The binder covered a mixed surface on a bacterial DNA binding protein: a helix bearing acidic and greasy side chains, the chain's first residues, and neighboring strands that offered polar and hydrophobic groups. The binder was a nanobody, whose three variable loops (CDRs) usually make most of the contact. Both chains are numbered sequentially from the first residue shown.

Target sequence: MYMLNAFSANMLAEFPVSVRFTEISATTMAELAQESVSAVGHADTAALFSTILGVKVPCNRVSVTLKSGENALLGQYSGPRLPEGATTLPEGASIKWVLVNVF

Starting nanobody sequence: QVQLQESGGGLVQAGGSLRLSCAGSGRTSSILDMAWFRQAPGKEREFVSSIIWRIGFTVYRDSVKGRFTIARDNAANAVYLQMNSLKPEDTAVYYCAARARRTADTYWGQGTQVTVSS

Modelled complex:
């Protein structure tokens, strides 16, 4: 199960497909993230996720493919560009923690 | 490396209940989740439900949510599917699957037939 910092339809193996996106709490995401493998491709984003979730999320550039019955975890950052070496949310920034289920 | 055996299938009237079981053996410590899939005649295999083995987190297909319940028994290395309020459209071969934590490996059982008569 991958931890993502962005979702793309290019990750979906076959069409037609149904995808459920569900916003979840940081607490639930932290529990799920312990079962995950990182696909977060930016070091500052990976460090931010690790700090907020209290779970190791390493930087790892990999291609992701999701089949029917597979799940992914998504942290969607919104806000100003992260400062160099940032490990906390900048003022005015937010993250949506999203569970992705593929059917 | 993981062997799966389904049981509990059968013939039931619409509105009835069945409980499927899937017993796992072999290298079960490397498993992320266990899942149920089903395949009706002339249709593609479809996902029904899954449970993350270590934490018990569950996922359901919308068409079965509220009628089906997946549960695990860690001591027995088993997963169950309680199927209530069965409909003729639930008729299929039900397959147990175990998915590896760190690889793309999926282990499949042989399937168990569920037939729901109207």

In the starting model, the binder's Arg54 and Arg101 formed salt bridges with the target's Glu35. Its Leu32 and Ile52 lay against the target's Met1, Ile55 and Phe57 against Leu32, and Val59 against Asn101 and Phe103. Structures and binding effects alike are a prediction model's presumably reasonable guesses; nothing here was measured.

## Variant 1: I55F and R101Y

The first variant combined I55F in CDR2 with R101Y in CDR3. Predicted affinity fell sharply, and the starting design remained the running best. Ile55 had packed against the target's Glu31, Leu32 and Glu35, while Arg101 had paired with Glu35. The model found no dependable placement for the variant, so new contacts could not be read. Tyrosine's lack of positive charge probably suited Glu35 poorly.

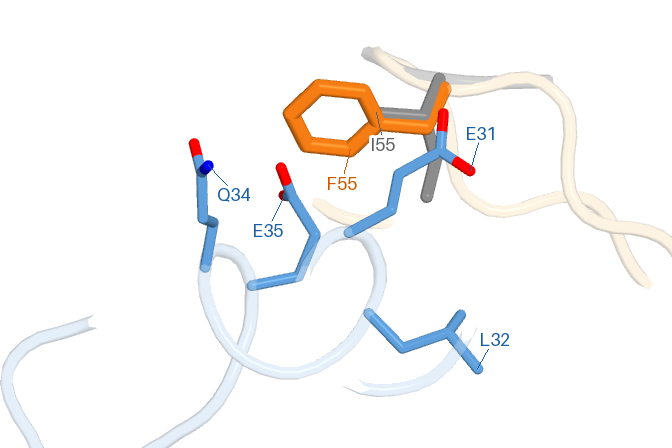
I55F, with the variant laid onto the earlier design's pose: old side chain gray, new one orange, and target residues Glu31, Leu32, Gln34 and Glu35 blue. In every panel, a dashed line is a polar contact in that particular model; the description keeps to bonds found in a majority of the models.

## Variant 2: L32I and R101E

Here L32I in CDR1 accompanied R101E in CDR3. The result was another large fall in predicted affinity, leaving the running best unchanged. Leu32 had rested on the target's Met1, and Arg101 had bridged to Glu35. Again no reliable pose emerged. The likeliest problem was charge, since a glutamate at 101 would tend to repel Glu35, although the effect of L32I was not separated.

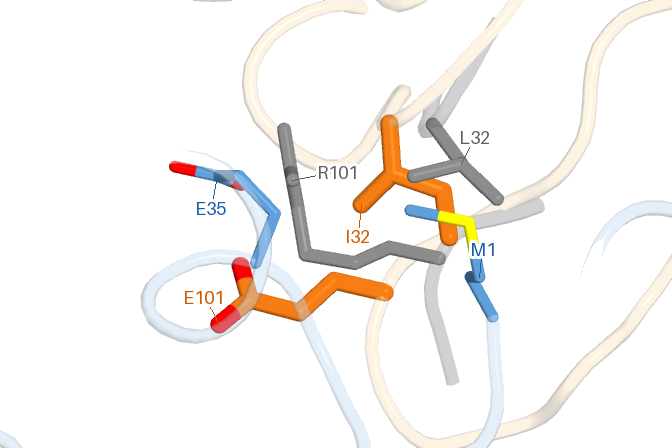
L32I and R101E, shown with target residues Met1 and Glu35.

## Variant 3: F57N and A104L

This variant carried F57N in CDR2 and A104L in CDR3. Predicted affinity rose, and both substitutions were carried forward in a new running best. Phe57 had packed on the target's Leu32 and Leu99; Asn57 kept Leu99 and hydrogen-bonded to Asn101. Ala104 had made no steady contact, whereas Leu104 packed on Tyr2 and Val37. The pose also shifted: Ile52 left Met1 and Glu35 for Asn71, and Asp33 hydrogen-bonded to Asn71. Better-matched polarity at 57 and added greasy contact at 104 may both have helped, but their shares are unknown.

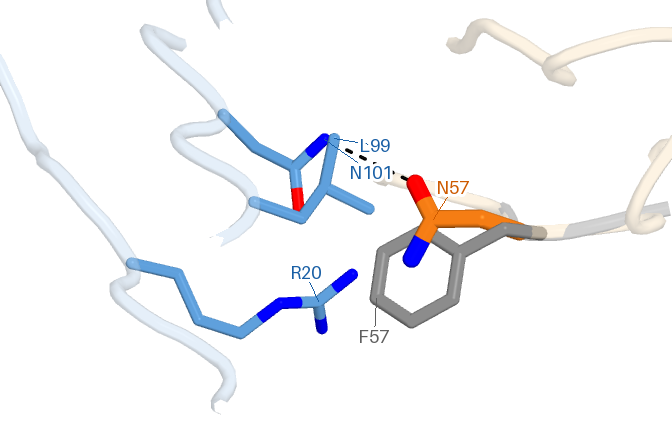
F57N, with the old binder laid onto the new pose, beside target residues Arg20, Leu99 and Asn101.

## Variant 4: I52L and R54D

Two CDR2 positions changed together, through I52L and R54D. Predicted affinity dropped by a large margin, so the running best stood. Ile52 had packed on the target's Asn71 and Leu99, while Arg54 had formed salt bridges with Glu31 and Glu35. The variant had no trustworthy pose. Placing an acidic aspartate near two glutamates was probably unfavorable; the part played by I52L stayed unclear.

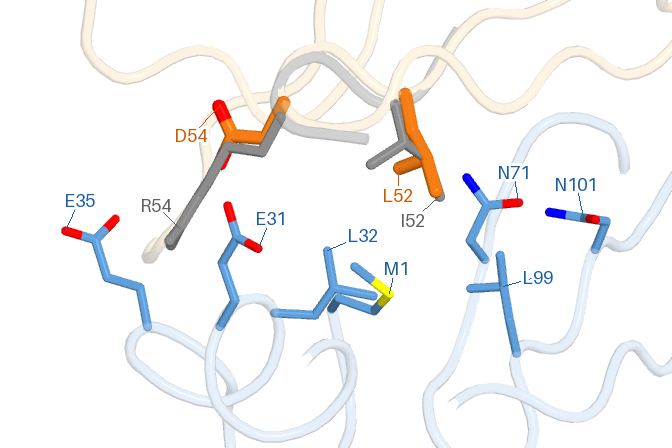
I52L and R54D, with target residues Met1, Glu31, Leu32, Glu35, Asn71, Leu99 and Asn101.

## Variant 5: R101I and T103Y

Both substitutions, R101I and T103Y, lay in CDR3. Predicted affinity fell, and neither was kept. Arg101 had packed on and bridged to the target's Glu35, but Ile101 made only marginal contact there. Tyr103 gained a hydrogen bond to Asn71, where Thr103 had only grazed Met1 and Val37. Neighboring Arg102 also lost contacts with Glu35. An uncharged isoleucine could not replace the lost salt bridge, which plausibly outweighed the new hydrogen bond.

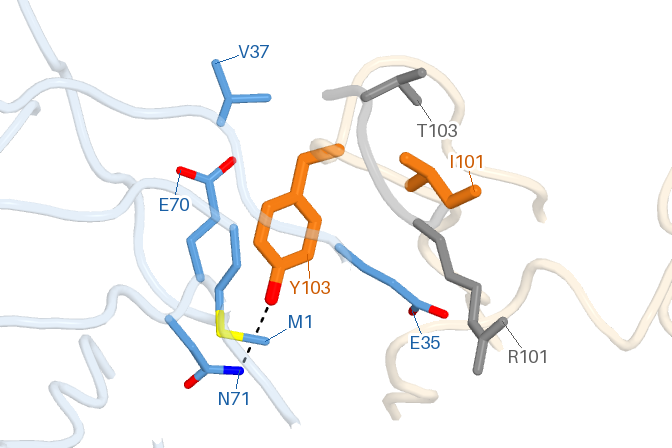
R101I and T103Y, near target residues Met1, Glu35, Val37, Glu70 and Asn71.

## Variant 6: R101K and T106E

R101K was paired with T106E, again in CDR3. Predicted affinity rose, and the variant became the running best with both substitutions in place. Lys101 preserved its predecessor's packing and salt bridge with the target's Glu35, as its positive charge allowed. Thr106 had made no steady contact; Glu106 sat near Glu70, a like-charge pairing that would not be expected to help. The contacts therefore did not explain the gain.

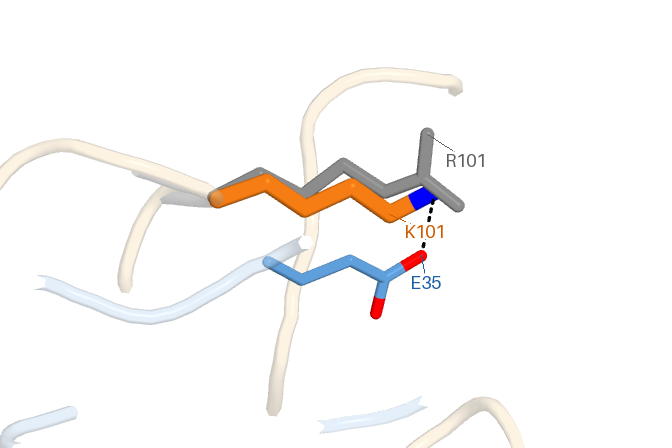
R101K, facing target residue Glu35.

## Variant 7: V59L and K101T

V59L in CDR2 was tried alongside K101T in CDR3. This sent predicted affinity down sharply, and the running best was retained. Leu59 still packed on the target's Asn101 and Phe103, as Val59 had. Thr101 still touched Glu35 but lost the salt bridge, because threonine carries no charge. That loss probably contributed, though a cost from the larger leucine could not be excluded.

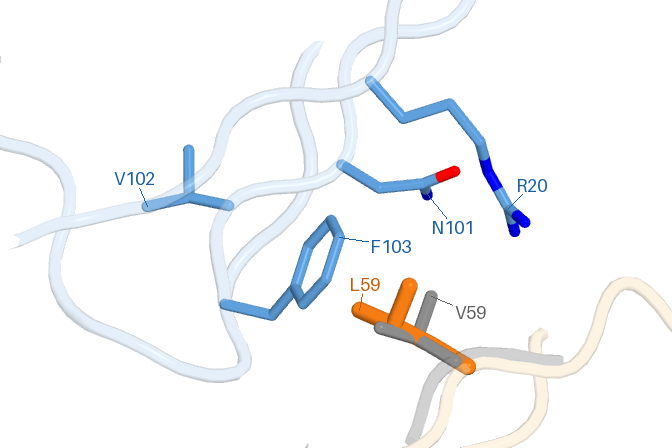
V59L, with target residues Arg20, Asn101, Val102 and Phe103.

## Variant 8: R54L and N57D

Within CDR2, R54L was combined with N57D. Predicted affinity was essentially unchanged, and the running best was not replaced. Arg54 had bridged to the target's Glu35; Leu54 packed on Leu32 instead. Asp57 kept Asn57's packing on Leu99 and hydrogen bond to Asn101, and added a salt bridge with Arg20. Lys101 lost its bridge to Glu35 while Arg102 gained one. The exchange of charged contacts may have roughly balanced.

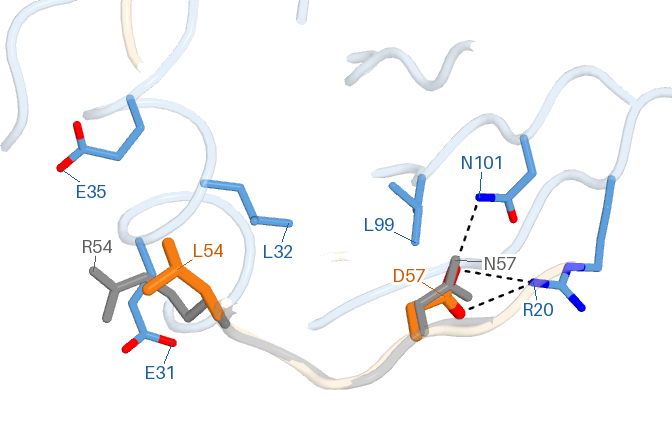
N57D and R54L, among target residues Arg20, Glu31, Leu32, Glu35, Leu99 and Asn101.

## Variant 9: R54K and E106M

The substitutions were R54K in CDR2 and E106M in CDR3. Predicted affinity declined, and the running best held. Lys54 kept the positive charge but only skimmed the target's Glu31 and Glu35, without Arg54's salt bridge. Met106 made no steady contact, which removed the like-charge approach to Glu70. The weakened contact at 54 may account for the decline, even though Arg99 gained a salt bridge with Glu70.

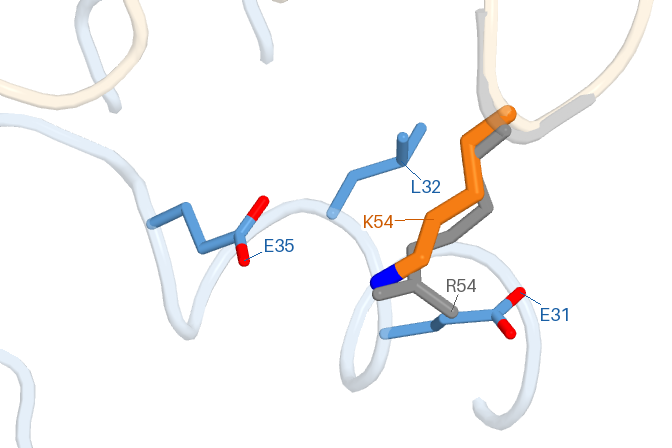
R54K, with target residues Glu31, Leu32 and Glu35.

## Variant 10: L32I and V59W

L32I in CDR1 returned, now with V59W in CDR2. Predicted affinity fell far below that of the running best, which was unchanged. Ile32 packed on the target's Met1 and Glu35, where Leu32 had touched only Met1. Trp59 reached Arg20 and Asn71 as well as Val59's partners, Asn101 and Phe103. Yet Asn57 lost its hydrogen bond to Asn101, so tryptophan's bulk may have disturbed its surroundings despite the wider contact.

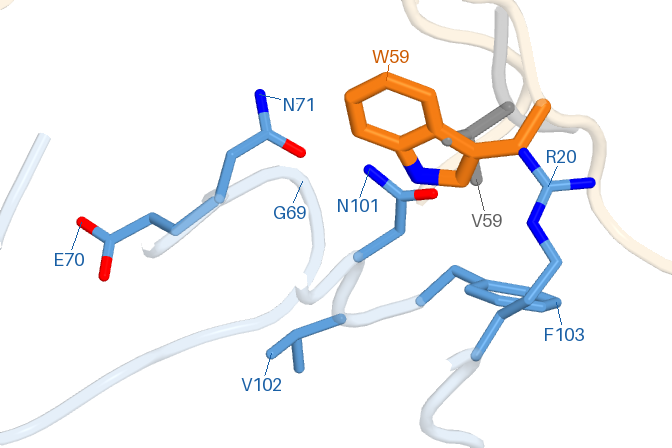
V59W, beside target residues Arg20, Gly69, Glu70, Asn71, Asn101, Val102 and Phe103.

## Variant 11: R99V and T103N

Two CDR3 substitutions, R99V and T103N, were made together. Predicted affinity fell steeply, and neither was adopted. Arg99 had hydrogen-bonded to the target's Gly69 backbone and packed on Glu70; Val99 made no steady contact. Asn103 merely brushed Val37, much as Thr103 had. Valine's small, uncharged side chain could not replace the arginine's polar interactions, a likely source of the loss.

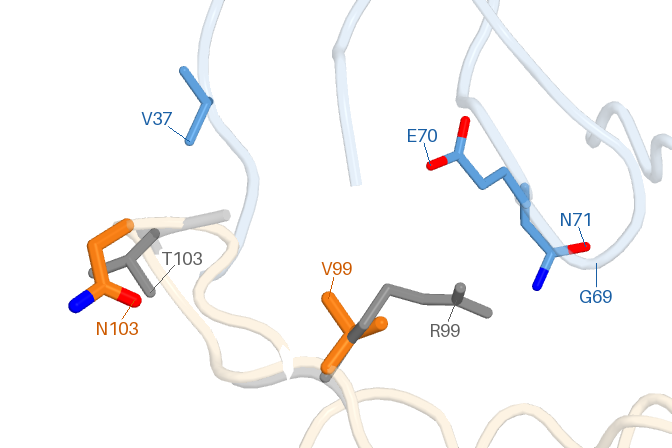
R99V and T103N, near target residues Val37, Gly69, Glu70 and Asn71.

## Variant 12: R54L and N57F

R54L appeared again, this time with N57F, also in CDR2. Predicted affinity fell sharply, and the running best stayed in place. Leu54 packed on the target's Glu31 and Leu32 but lost the bridge to Glu35. Phe57 packed on Thr22 and Leu99 without Asn57's hydrogen bond to Asn101. Since R54L with N57D had been nearly neutral, phenylalanine was the less favorable partner, plausibly because it could not match Asn101's polarity.

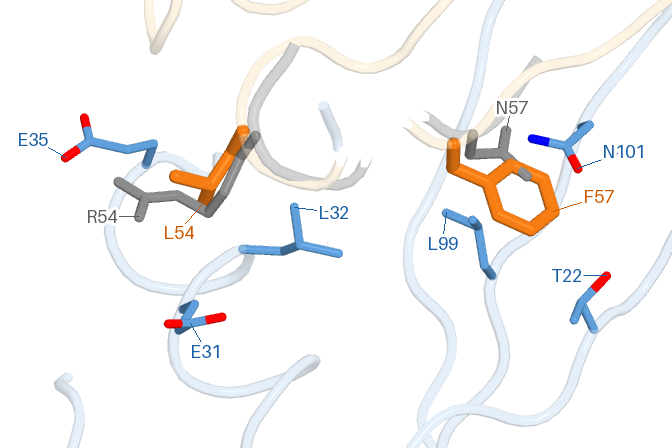
N57F and R54L, with target residues Thr22, Glu31, Leu32, Glu35, Leu99 and Asn101.

## Variant 13: D33S and W53L

D33S in CDR1 was joined by W53L in CDR2. Predicted affinity rose, and both substitutions entered the running best. Asp33 had hydrogen-bonded to the target's Asn71, but Ser33 made no steady contact; neither Trp53 nor Leu53 did either. Elsewhere, Leu32 gained packing on Glu35 and Arg99 a salt bridge with Glu70. That bridge had also appeared in variants with lower predictions, so the contacts left the improvement largely unexplained.

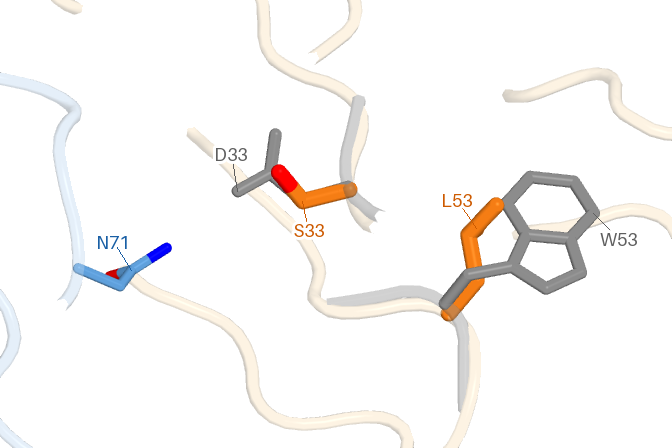
D33S and W53L, with target residue Asn71.

## Variant 14: L32Y and L104Y

Tyrosine replaced leucine twice, through L32Y in CDR1 and L104Y in CDR3. Predicted affinity fell, and the running best kept both leucines. Tyr32 still packed on the target's Met1 and gained a hydrogen bond to Asn71, but lost packing on Glu35. Tyr104 kept Tyr2 but lost Val37. Tyrosine's polar hydroxyl may have suited the greasy contact at 104 less well.

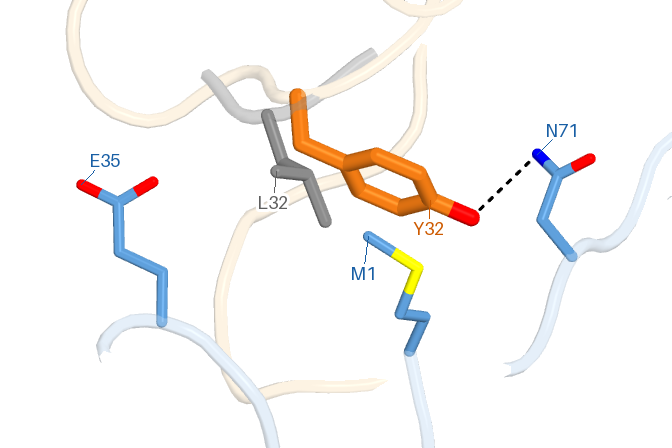
L32Y, near target residues Met1, Glu35 and Asn71.

## Variant 15: I52H and N57L

I52H and N57L both altered CDR2. The consequence was a large drop in predicted affinity, with no change to the running best. Ile52 had packed on the target's Asn71 and Leu99, and Asn57 had packed on Leu99 and hydrogen-bonded to Asn101. Both replacements packed on Leu32 instead. Leu57 could not supply the polar side-chain interaction, one probable cost among several contact changes.

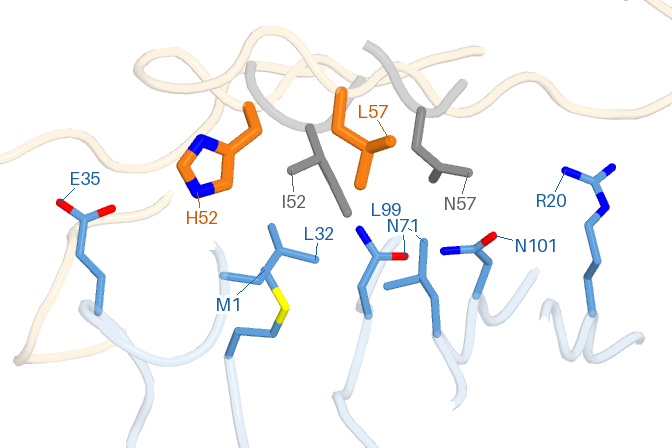
I52H and N57L, among target residues Met1, Arg20, Leu32, Glu35, Asn71, Leu99 and Asn101.

## Variant 16: L32P and R102N

L32P in CDR1 was coupled with R102N in CDR3. Predicted affinity fell, and the running best was kept. Pro32 retained packing on the target's Glu35 but lost Met1. Arg102 had contacted Glu35 and the backbone of Gln34; Asn102 only grazed Val37. Lys101 also lost its salt bridge with Glu35. The shorter, uncharged asparagine was probably a poor substitute beside this acidic patch.

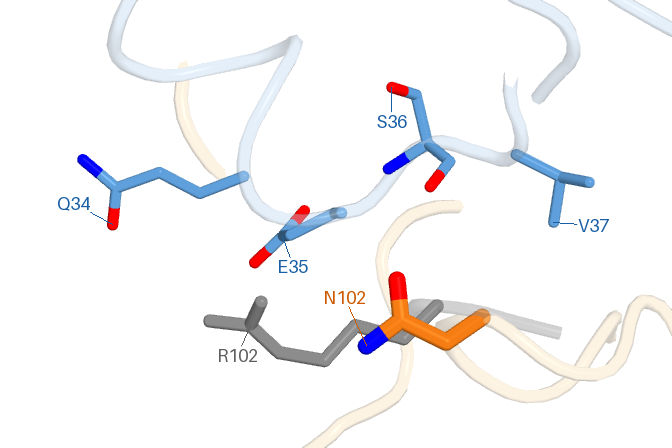
R102N, with target residues Gln34, Glu35, Ser36 and Val37.

## Variant 17: R99N and T103W

CDR3 received R99N and T103W. Predicted affinity fell once more, and the running best was unaltered. Arg99 had formed a salt bridge with the target's Glu70, whereas Asn99 touched Gly69 and Glu70 only lightly. Trp103 made no steady contact, so its extra size brought no visible benefit. Loss of the positive charge at 99 offered a plausible explanation.

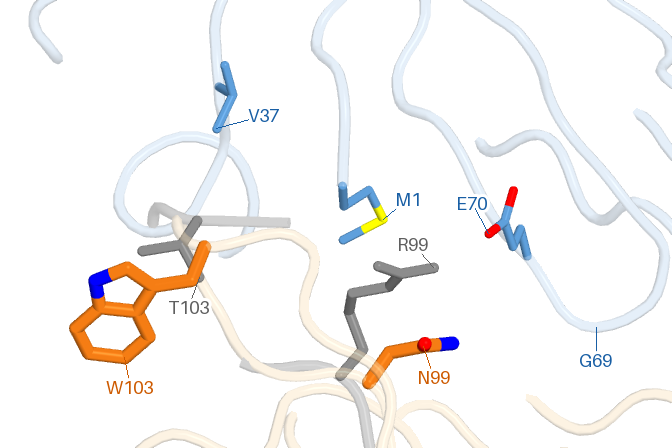
R99N and T103W, near target residues Met1, Val37, Gly69 and Glu70.

## Variant 18: N57K and V59W

N57K was combined with V59W, both in CDR2. Predicted affinity plunged, and neither substitution was retained. Asn57 had packed on the target's Leu99 and hydrogen-bonded to Asn101; Val59 had packed on Asn101 and Phe103. With no credible pose for the variant, the replacements' contacts were unknown. A positive lysine may have been unwelcome near Arg20, while V59W had now accompanied two large falls.

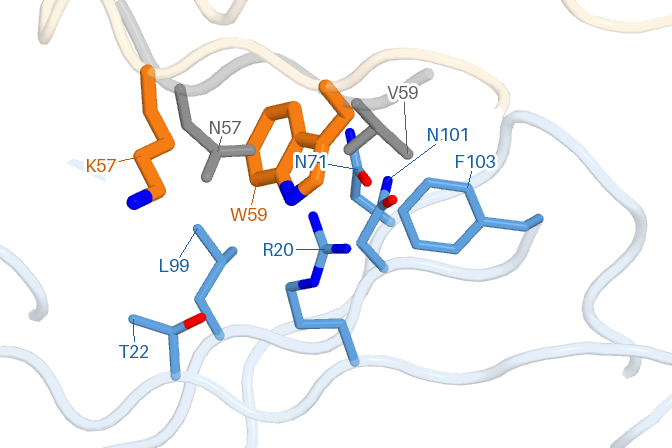
V59W and N57K, with target residues Arg20, Thr22, Asn71, Leu99, Asn101 and Phe103.

## Final design and what the target favored

The overall best was the design from variant 13, carrying D33S, W53L, F57N, R101K, A104L and T106E. Its predicted affinity was far above that of the starting nanobody.

Final nanobody sequence: QVQLQESGGGLVQAGGSLRLSCAGSGRTSSILSMAWFRQAPGKEREFVSSIILRIGNTVYRDSVKGRFTIARDNAANAVYLQMNSLKPEDTAVYYCAARAKRTLDEYWGQGTQVTVSS

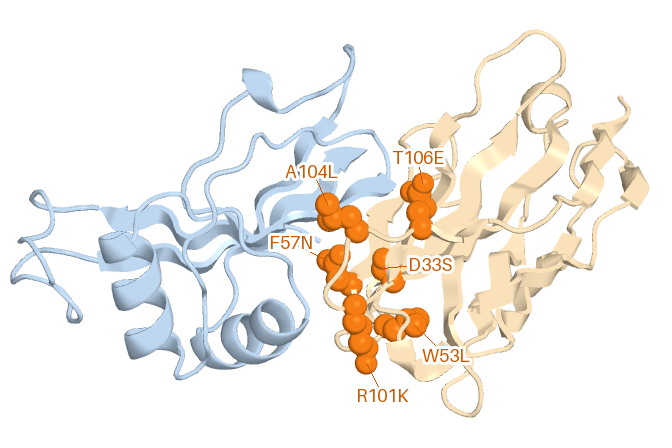
The whole final complex, with the target pale blue, the binder pale orange, and side chains that differ from the start shown as orange spheres.

The predictions favored positive side chains facing the target's acidic groups. Position 101 called for lysine or arginine opposite Glu35, and every uncharged or acidic replacement there accompanied a fall. Arginine also looked preferable at 99, near Glu70, and at 102, near Glu35. At 54 the case for arginine was softer, because leucine was nearly neutral when Asp57 was present.

Position 57 favored a compact polar side chain: asparagine, with aspartate a possible alternative, beside Leu99 and Asn101. Compact hydrophobic residues suited the surrounding positions, with isoleucine at 52 and 55, valine at 59, and leucine at 32 and 104. Most of these preferences came from paired substitutions, so individual effects remain uncertain.

The predictions advised against acidic residues facing Glu31 and Glu35, greasy or positively charged residues at 57, and tryptophan at 59. Contact alone was a poor guide, since Trp59 touched more of the target in a variant predicted to bind far less well. The benefits seen with D33S, W53L and T106E lacked a clear contact-based explanation and should be generalized cautiously.